Nanobody mutations at the interface with an exosporium leader peptide

The target is the exosporium leader peptide from Bacillaceae, with the sequence: MSEENGFDSHGILNSAALDSNSIGPTLPPIPPFTLPSGPTGATGITGPMGATGSTGPTEPVPQSAFRAENPTSQSITEISTKVLFPTPIFDLNSEYDPLNSTFIPKQSGIYSIIASVVPFPDTPTIDQKFILLINVNGNPIERVDNYRENFNVNTVLMGTTASTIYRLNAGDTVEVFASFAGDTGTTVSGTNLNFFAAARFPSQ

The starting nanobody, numbered sequentially rather than by an antibody scheme, is: EVKLVESGGGLVQPGGSLRLSCAASGSVGIIPVMGWYRQTPGKQRDLVADISINGKTHYGDSVKGRFTISRDNTKNTVYLQMNSLKPEDTAVYYCYGLVPFLPAYWGQGTQVTVSS

Modelled complex:
């Protein structure tokens, strides 16, 4: 059987630029965006009594997280187009609609929202601008413009990630949109390349 | 390994025509973007033309209207029809291919010489 690629992340060390602590030649690669797992106060003492439950409902608030992917290629044009993520990987609170590629939170709260898309332009030998949006209720709340001077036939790399922390109300719609400025292209097909994910922080 | 092999270069009179071909072989599927750069000694490489798997074409300003790029995806081959050739078109013409995540593939180049 094939060994070990991705089989267990235990031995994968994010590359660290620690060998030069004077800010090294580049910033170190950050590890995958690490959401606080809630207040990390638990560095401390075993079991100080946690906050006593309030007088609210006795049921725990459901955990909210989803990830969806599109392993196939999708055309992207100059017109802002909803990026499709039809393949749910997990959806802890049944909040993701894969038919419409829409996240609809069931609870109000603070959410981490991430969208990552790898485009491949039809004309990589001109200056390229790829625009990735996270929209809430049809309005952009996060925009990333990935501008590349022409690739001059070097390696074509335009992977683009939009990430934000944002207050959502129950029933809000969260969707991902993309466009090229001045070109057309596609998303690159493949596992783990194009994904849409969100998670709710513990309540405050 | 992927190889790009150019053909069709040569000597031609001003106003003449040439047709270049570049075929991709090796363990590669259809290359999403193929095209041509050219280089005159002592100068930077100059974009001539490229064409995507979807047939979208792009031309350098100096060749627009005179050159036509096309491709045959079943043969993984790109063609450059060069008409109304001028002495300033004299260069080594390099085929290239672009795929996601990898450095560009380059041919060895073919000489085109336009002189009276």
């Amino acid at each position: 059987m094939s060994e070990e690629n991705g089989f267990d992340s235990h031995g994968i060390l994010n590359s660290a630029a620690l060998d030069s602590n004077s800010i090294g030649p580049t910033l170190p690669p950050i590890p995958p965006f690490t959401l606080p797992s809630g207040p990390t106060g638990a560095t401390g003492i075993t079991g100080p009594m946690g906050a006593t439950g309030s007088t609210g409902p006795t049921e725990p608030v459901p955990q909210s997280a989803f990830r969806a992917e599109n392993p196939t290629s999708q055309s992207i044009t100059e017109i802002s187009t909803k990026v499709l993520f039809p393949t749910p990987i997990f959806d802890l609170n049944s909040e993701y609609d894969p038919l419409n590629s829409t996240f609809i939170p069931k609870q109000s709260g603070i959410y981490s929202i991430i969208a990552s898309v790898v485009p491949f332009p039809d004309t990589p030998t001109i200056d390229q601008k790829f625009i990735l949006l996270i929209n809430v209720n049809g309005n952009p709340i996060e925009r990333v413009d990935n501008y590349r001077e022409n690739f001059n036939v070097n390696t074509v790399l335009m992977g683009t990630t939009a990430s934000t922390i944002y207050r959502l109300n129950a029933g809000d719609t969260v969707e991902v949109f993309a466009s090229f400025a001045g070109d057309t292209g596609t998303t690159v097909s493949g596992t783990n390349l194009n994904f849409f994910a969100a998670a709710r922080f513990p309540s405050q | 390994e992927v190889k790009l092999v150019e053909s069709g270069g040569g000597l031609v009179q001003p106003g003449g025509s040439l047709r270049l071909s570049c075929a991709a072989s090796g363990s590669v599927g259809i290359i999403p973007v193929m095209g041509w750069y050219r280089q005159t000694p002592g100068k930077q490489r100059d974009l001539v033309a490229d064409i995507s798997i979807n047939g979208k074409t792009h031309y350098g300003d100096s060749v627009k209207g005179r050159f036509t790029i096309s491709r045959d995806n079943t043969k993984n081959t790109v063609y450059l029809q060069m008409n109304s050739l001028k002495p300033e078109d004299t260069a080594v013409y390099y085929c290239y291919g672009l795929v996601p995540f990898l450095p560009a593939y380059w041919g060895q180049g073919t000489q085109v010489t336009v002189s009276s």

All structures and changes in binding are computational predictions, and none is confirmed by measurement.

The first step introduces N54H in CDR2, and the binder is predicted to bind better than the starting design. The asparagine hydrogen-bonds to target D122. Histidine keeps that bond and also rests against target D122 and T186, which suggests that its ring adds useful surface while still serving as a polar partner. The mutant becomes the reference, the best design so far, on which further mutations are made.

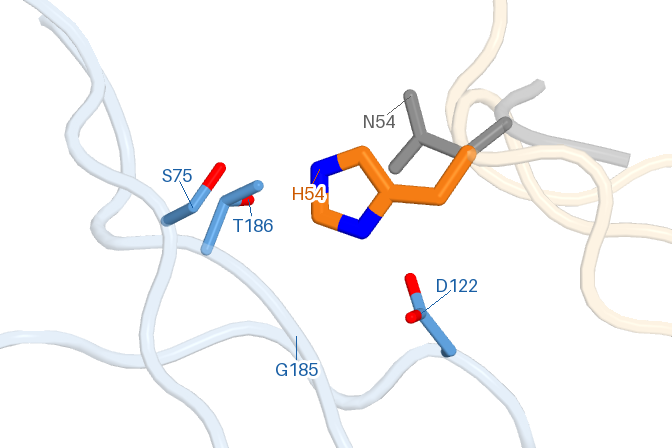
N54H near target D122 and T186, with the old side chain in gray, the new one in orange and target residues in blue. Dashes in these pictures mark polar contacts in a single prediction; the description keeps to bonds found in a majority of the models.

Predicted affinity after V33W+L98F stands far below that of the reference. Binder V33 in CDR1 and L98 in CDR3 both lie against target P124, and L98 also reaches target V153. The mutant cannot be placed reliably on the target. Two aromatic rings may crowd a space suited to smaller aliphatic groups, although their effects cannot be separated. Neither is kept.

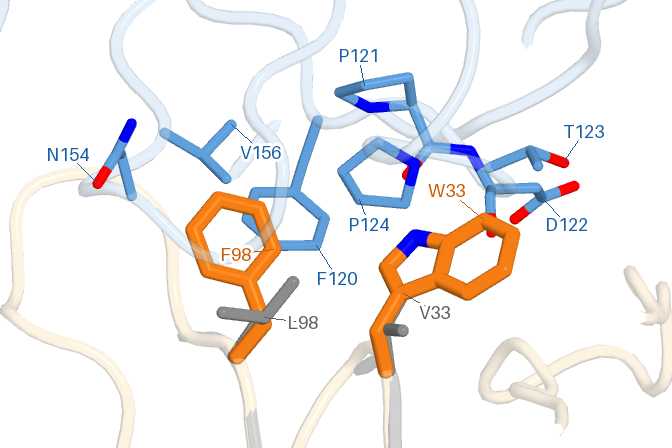
V33W+L98F, overlaid on the earlier pose, near target F120, P124 and V156.

With K56S+L102I, the binder ends up binding much worse in the prediction, and the reference stands. K56 in CDR2 lies along target D122 and forms a salt bridge with target D183, whereas L102 in CDR3 only grazes target T155. No dependable pose emerges for the mutant. Serine is short and uncharged, so loss of the salt bridge is a plausible cause, but L102I may contribute.

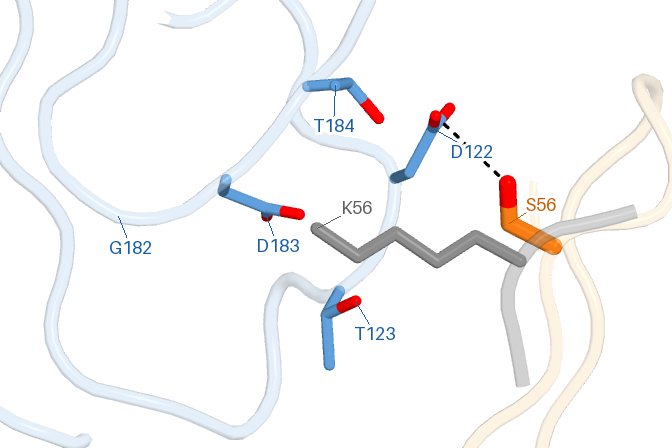
K56S beside target D122 and D183.

Carrying Y96F+L102R, both in CDR3, the binder improves on the reference in predicted binding. F96 lacks the tyrosine hydroxyl but still sits against target V153, and R102 remains peripheral, brushing target T155 and now V156. Elsewhere, binder L47 and D50 gain packing against target T125, while H54 loses its packing against target D122 and retains the hydrogen bond. A less polar ring may suit the valine, and arginine may suit an interface edge, but neither mutation can be credited alone. Both join H54 in the new reference.

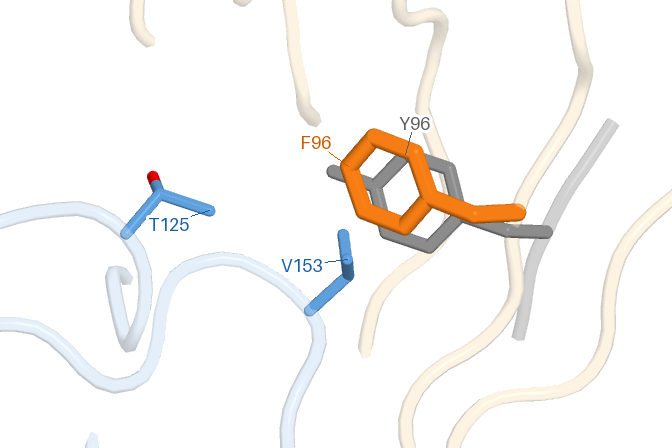
Y96F beside target T125 and V153.

Computed affinity after S52N, in CDR2, falls below that of the reference. The serine rests against target D122, and asparagine forms a hydrogen bond to it instead. The binder shifts, bringing its V33, F96 and P100 against target F120, T125 and L157, respectively, but losing the hydrogen bonds from H54 to target D122 and from framework Y37 to target N152. The new bond appears to come at the expense of a better arrangement, and serine is retained.

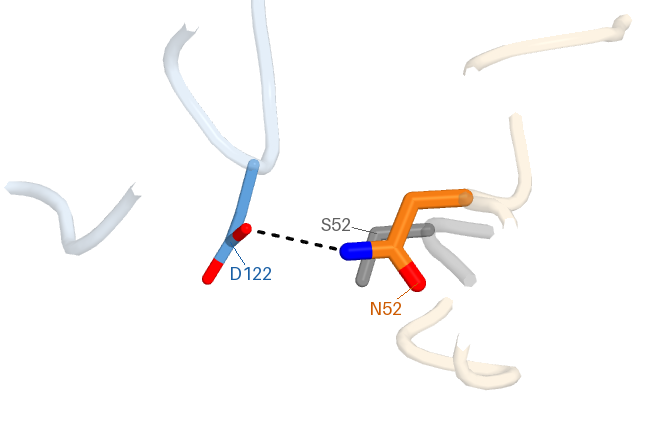
S52N next to target D122.

As for H58Q+P100K, the binder is expected to bind far worse, and the pair is discarded. H58 in CDR2 contacts target T123 and I126 and hydrogen-bonds to T125, while P100 in CDR3 sits against target F120 and V188. The mutant has no trustworthy pose from which to read new contacts. Removing the histidine ring could be costly, as could placing a charge against a nonpolar patch.

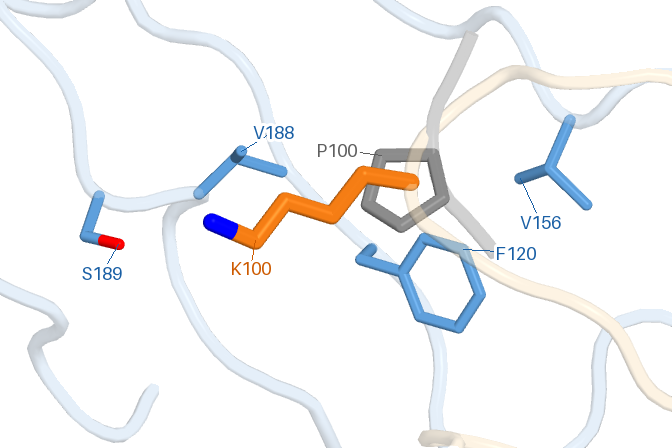
P100K, superimposed on the earlier pose, near target F120 and V188.

Carrying S52H, the binder is severely impaired in modelled binding relative to the reference. Histidine keeps the serine's contact with target D122 and adds a hydrogen bond, and binder V33 and F96 gain contact with target F120 and T125. As with asparagine, however, H54 and Y37 lose their hydrogen bonds, and here binder K56 also stops packing against D122. A larger residue at 52 seems to compete with its neighbours for the same aspartate. The mutation is dropped.

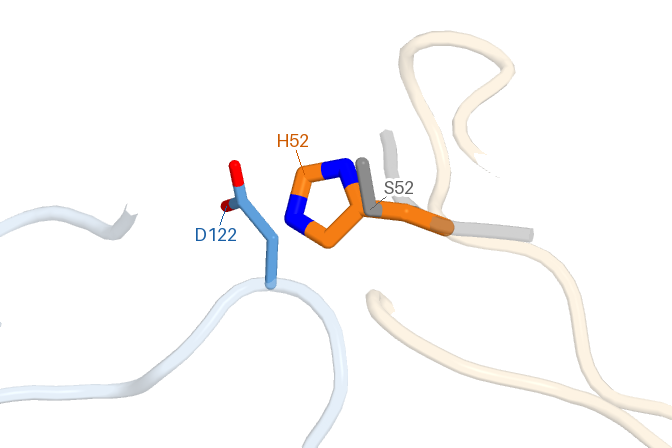
S52H next to target D122.

Affinity after V33Y+L98D is predicted to lie well below that of the reference, a large loss, so V33 and L98 stay. The mutant yields no reliable complex. Tyrosine adds bulk where valine meets target P124, and aspartate puts a charge where leucine covers target P124 and V153. Together with V33W+L98F, this suggests a preference for modest aliphatic side chains here, though neither position is tested alone.

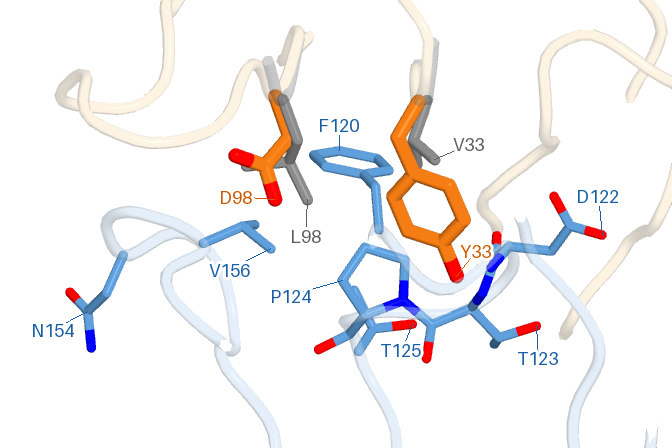
V33Y+L98D, overlaid on the earlier pose, near target F120, P124 and V156.

With P100F, predicted binding ends up much weaker, and proline is retained. Phenylalanine preserves the contacts with target F120 and V188 and adds one with V118, so the contacts do not explain the loss. One possibility is that proline, by restricting the backbone, holds CDR3 in a shape that fits this surface.

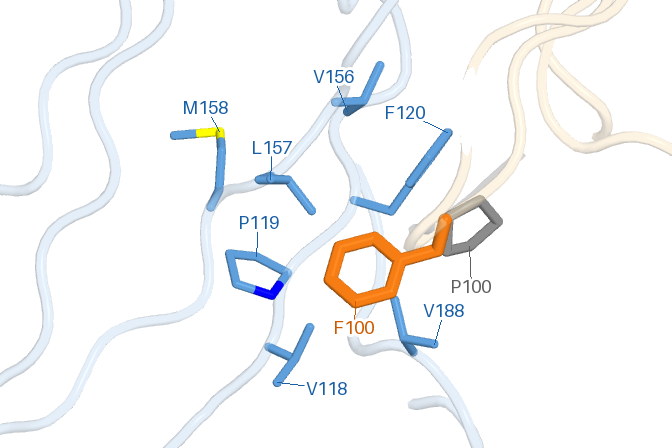
P100F among target V118, F120 and V188.

Bearing S52T+F96M, the binder is computed to bind far less well than the reference, which is unchanged. Threonine adds a branching methyl group where serine meets target D122, and methionine replaces the rigid ring on target V153 with a flexible chain. Either could disturb the fit, but the mutant's placement is too uncertain to show how.

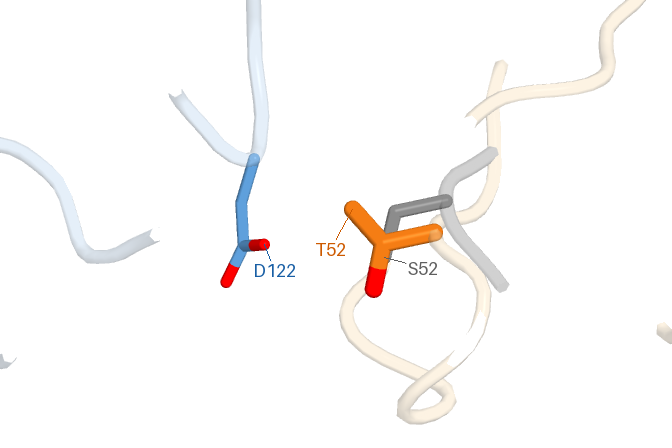
S52T next to target D122.

Modelled affinity after F96V stands far below that of the reference. Valine makes only glancing contact with target V153, where phenylalanine fits closely. Binder Y37 also loses its hydrogen bond to target N152, and L47 and D50 lose their packing against target T125. Hydrophobicity alone seems insufficient at 96, where the ring may also support the surrounding contacts. F96 stays.

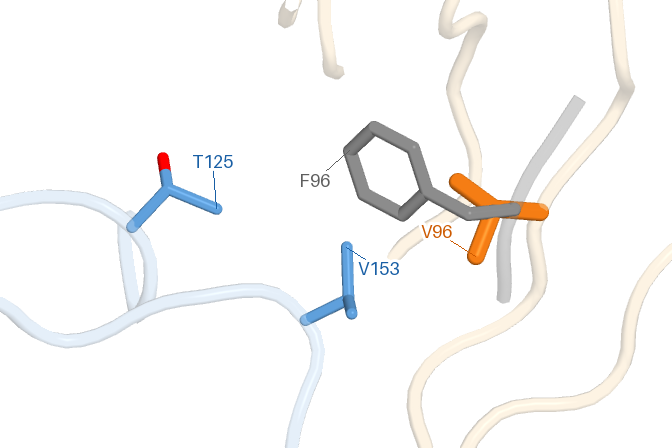
F96V beside target T125 and V153.

As for S52D+F101R, the binder ends up with far poorer predicted binding, and neither mutation is carried forward. F101 in CDR3 occupies a hydrophobic patch formed by target V118, L157, V188 and L193, which offers little to a charged arginine. Aspartate at 52 would meanwhile bring a negative charge up to target D122. Both are plausible liabilities, but no credible pose is obtained and their shares are unknown.

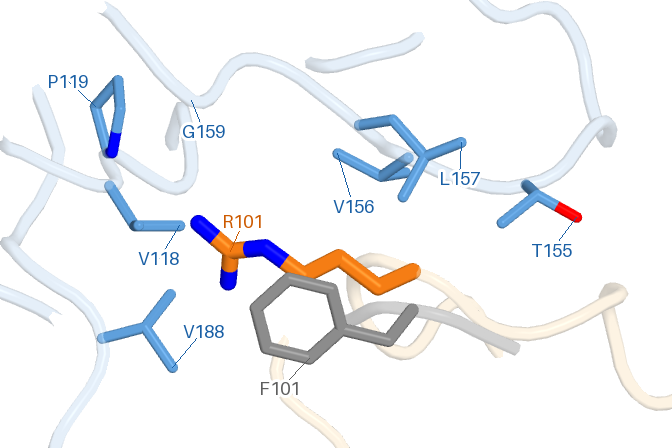
F101R, superimposed on the earlier pose, near target V118, L157 and V188.

Carrying H54N+F96Y, the binder is greatly impaired in predicted binding against the reference. These reversions leave R102 as the only difference from the start. N54 still hydrogen-bonds to target D122, but Y96 lies against target T125 instead of V153, and binder A104 also loses contact with V153. R102 alone therefore appears unable to sustain the accumulated gain, and H54 and F96 are both kept.

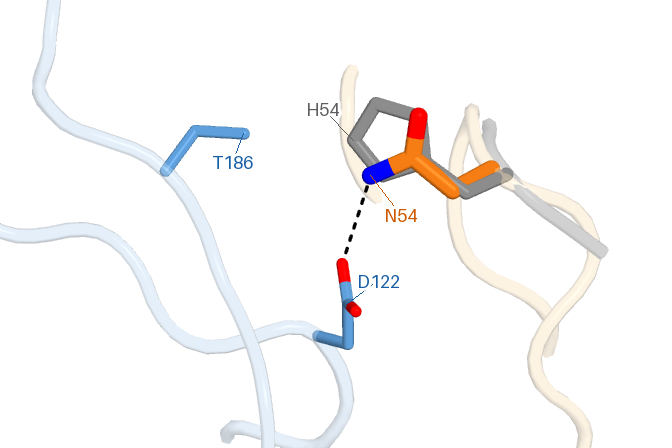
H54N near target D122 and T186.

Expected affinity after F96L is much lower than that of the reference. Leucine gives up the contact with target V153 and finds no stable replacement. Binder Y37 and A104 also lose their packing on V153, and new contacts from V33 to target F120 and from H54 to target T186 do not appear to compensate. As with valine, an aliphatic group seems a poor substitute for the flat ring, and the mutation is rejected.

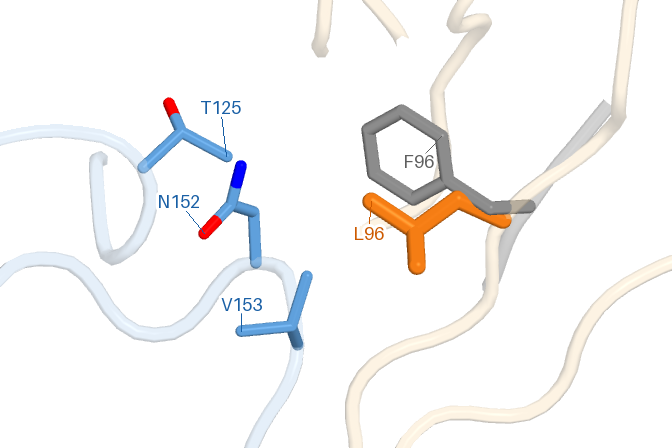
F96L near target T125, N152 and V153.

With P100W+P103L, the binder is modelled as binding far worse, and both CDR3 prolines remain. P100 lies against target F120 and V188, whereas P103 only skims target T155. The mutant settles into no convincing pose. The bulk of tryptophan or a loosening of the loop could be responsible, the latter being consistent with P100F.

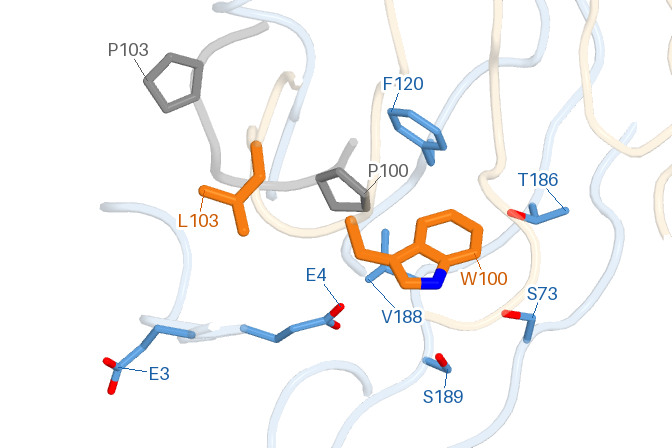
P100W+P103L with target F120, T186 and V188.

Carrying S52R, the binder falls far short of the reference in computed binding. Arginine might in principle pair with target D122, which the serine contacts, but the mutant cannot be positioned with confidence. Alongside the asparagine and histidine results, this suggests that small size matters more at 52 than complementary charge. Serine is again retained.

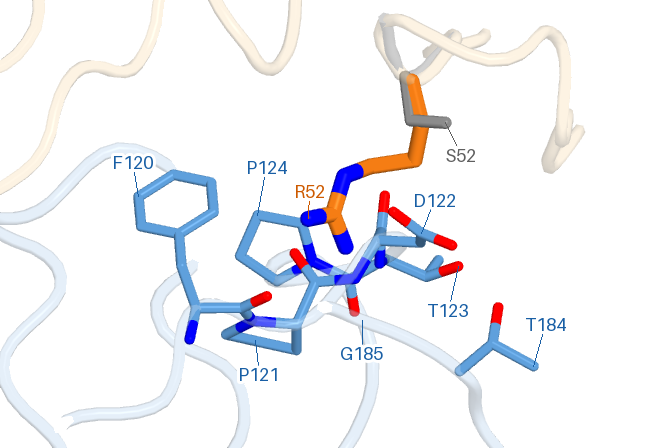
S52R, overlaid on the earlier pose, near target D122, T123 and T184.

Predicted affinity after H54K stands below that of the reference. In place of the histidine's hydrogen bond to target D122, lysine lies against that residue, forms a salt bridge with it and hydrogen-bonds to the backbone of target G185. These apparently favourable contacts do not account for the decline, although ordering a flexible lysine close to binder K56 may carry a cost. H54 is kept.

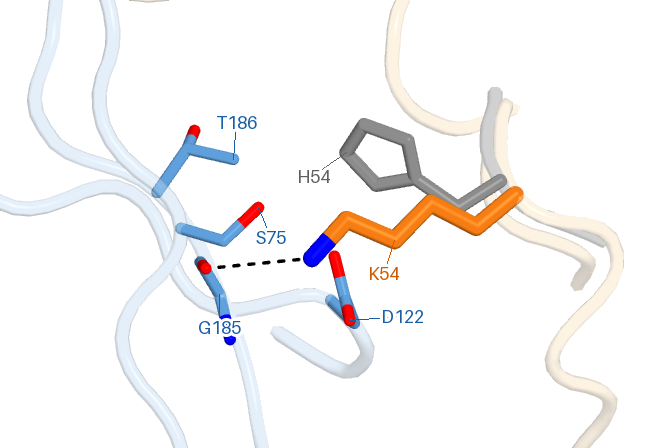
H54K near target D122, G185 and T186.

The best design overall is thus N54H+Y96F+L102R, predicted to bind far better than the start, with an interface modelled at moderate confidence. Its sequence is: EVKLVESGGGLVQPGGSLRLSCAASGSVGIIPVMGWYRQTPGKQRDLVADISIHGKTHYGDSVKGRFTISRDNTKNTVYLQMNSLKPEDTAVYYCFGLVPFRPAYWGQGTQVTVSS

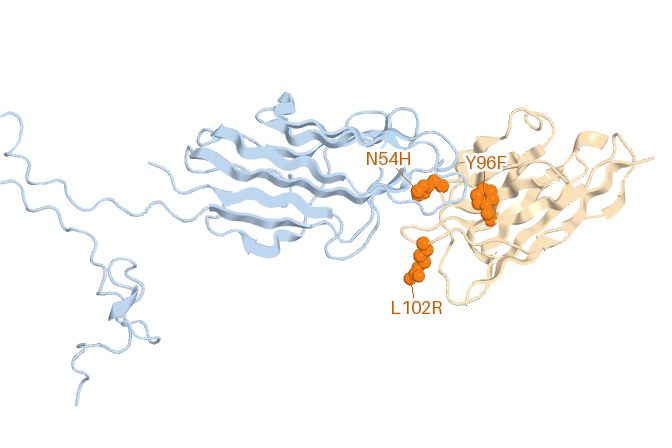
The whole final complex, with the target in pale blue, the binder in pale orange and the side chains of N54H+Y96F+L102R as orange spheres.

The predictions favour a binder that meets the target's polar loops with CDR2. Around target D122, they prefer a small serine at binder position 52, a hydrogen-bonding histidine at 54 and a lysine at 56 that also reaches target D183. Binder D50 and H58 supply hydrogen bonds to target T125, with L47 packed alongside. On the nonpolar surfaces, the favoured design sets F96 against target V153, supported by binder Y37, L98, A104 and W106. It places aliphatic V33 and L98 on target P124, P32 and P100 on target F120, and the aromatic F101 in the patch of target V118, L157, V188 and L193. Arginine is accommodated at the peripheral position 102.

The predictions argue against enlarging binder residue 52, putting lysine at 54, exchanging the ring at 96 for an aliphatic chain, or replacing P100 with an aromatic residue. Less directly, because the evidence comes from paired mutations, they discourage removing K56 or H58, adding bulk at 33 and 98, and introducing charge at 98, 100 or 101. On this target, an added contact or salt bridge does not by itself signal better predicted binding, particularly when neighbouring residues lose theirs.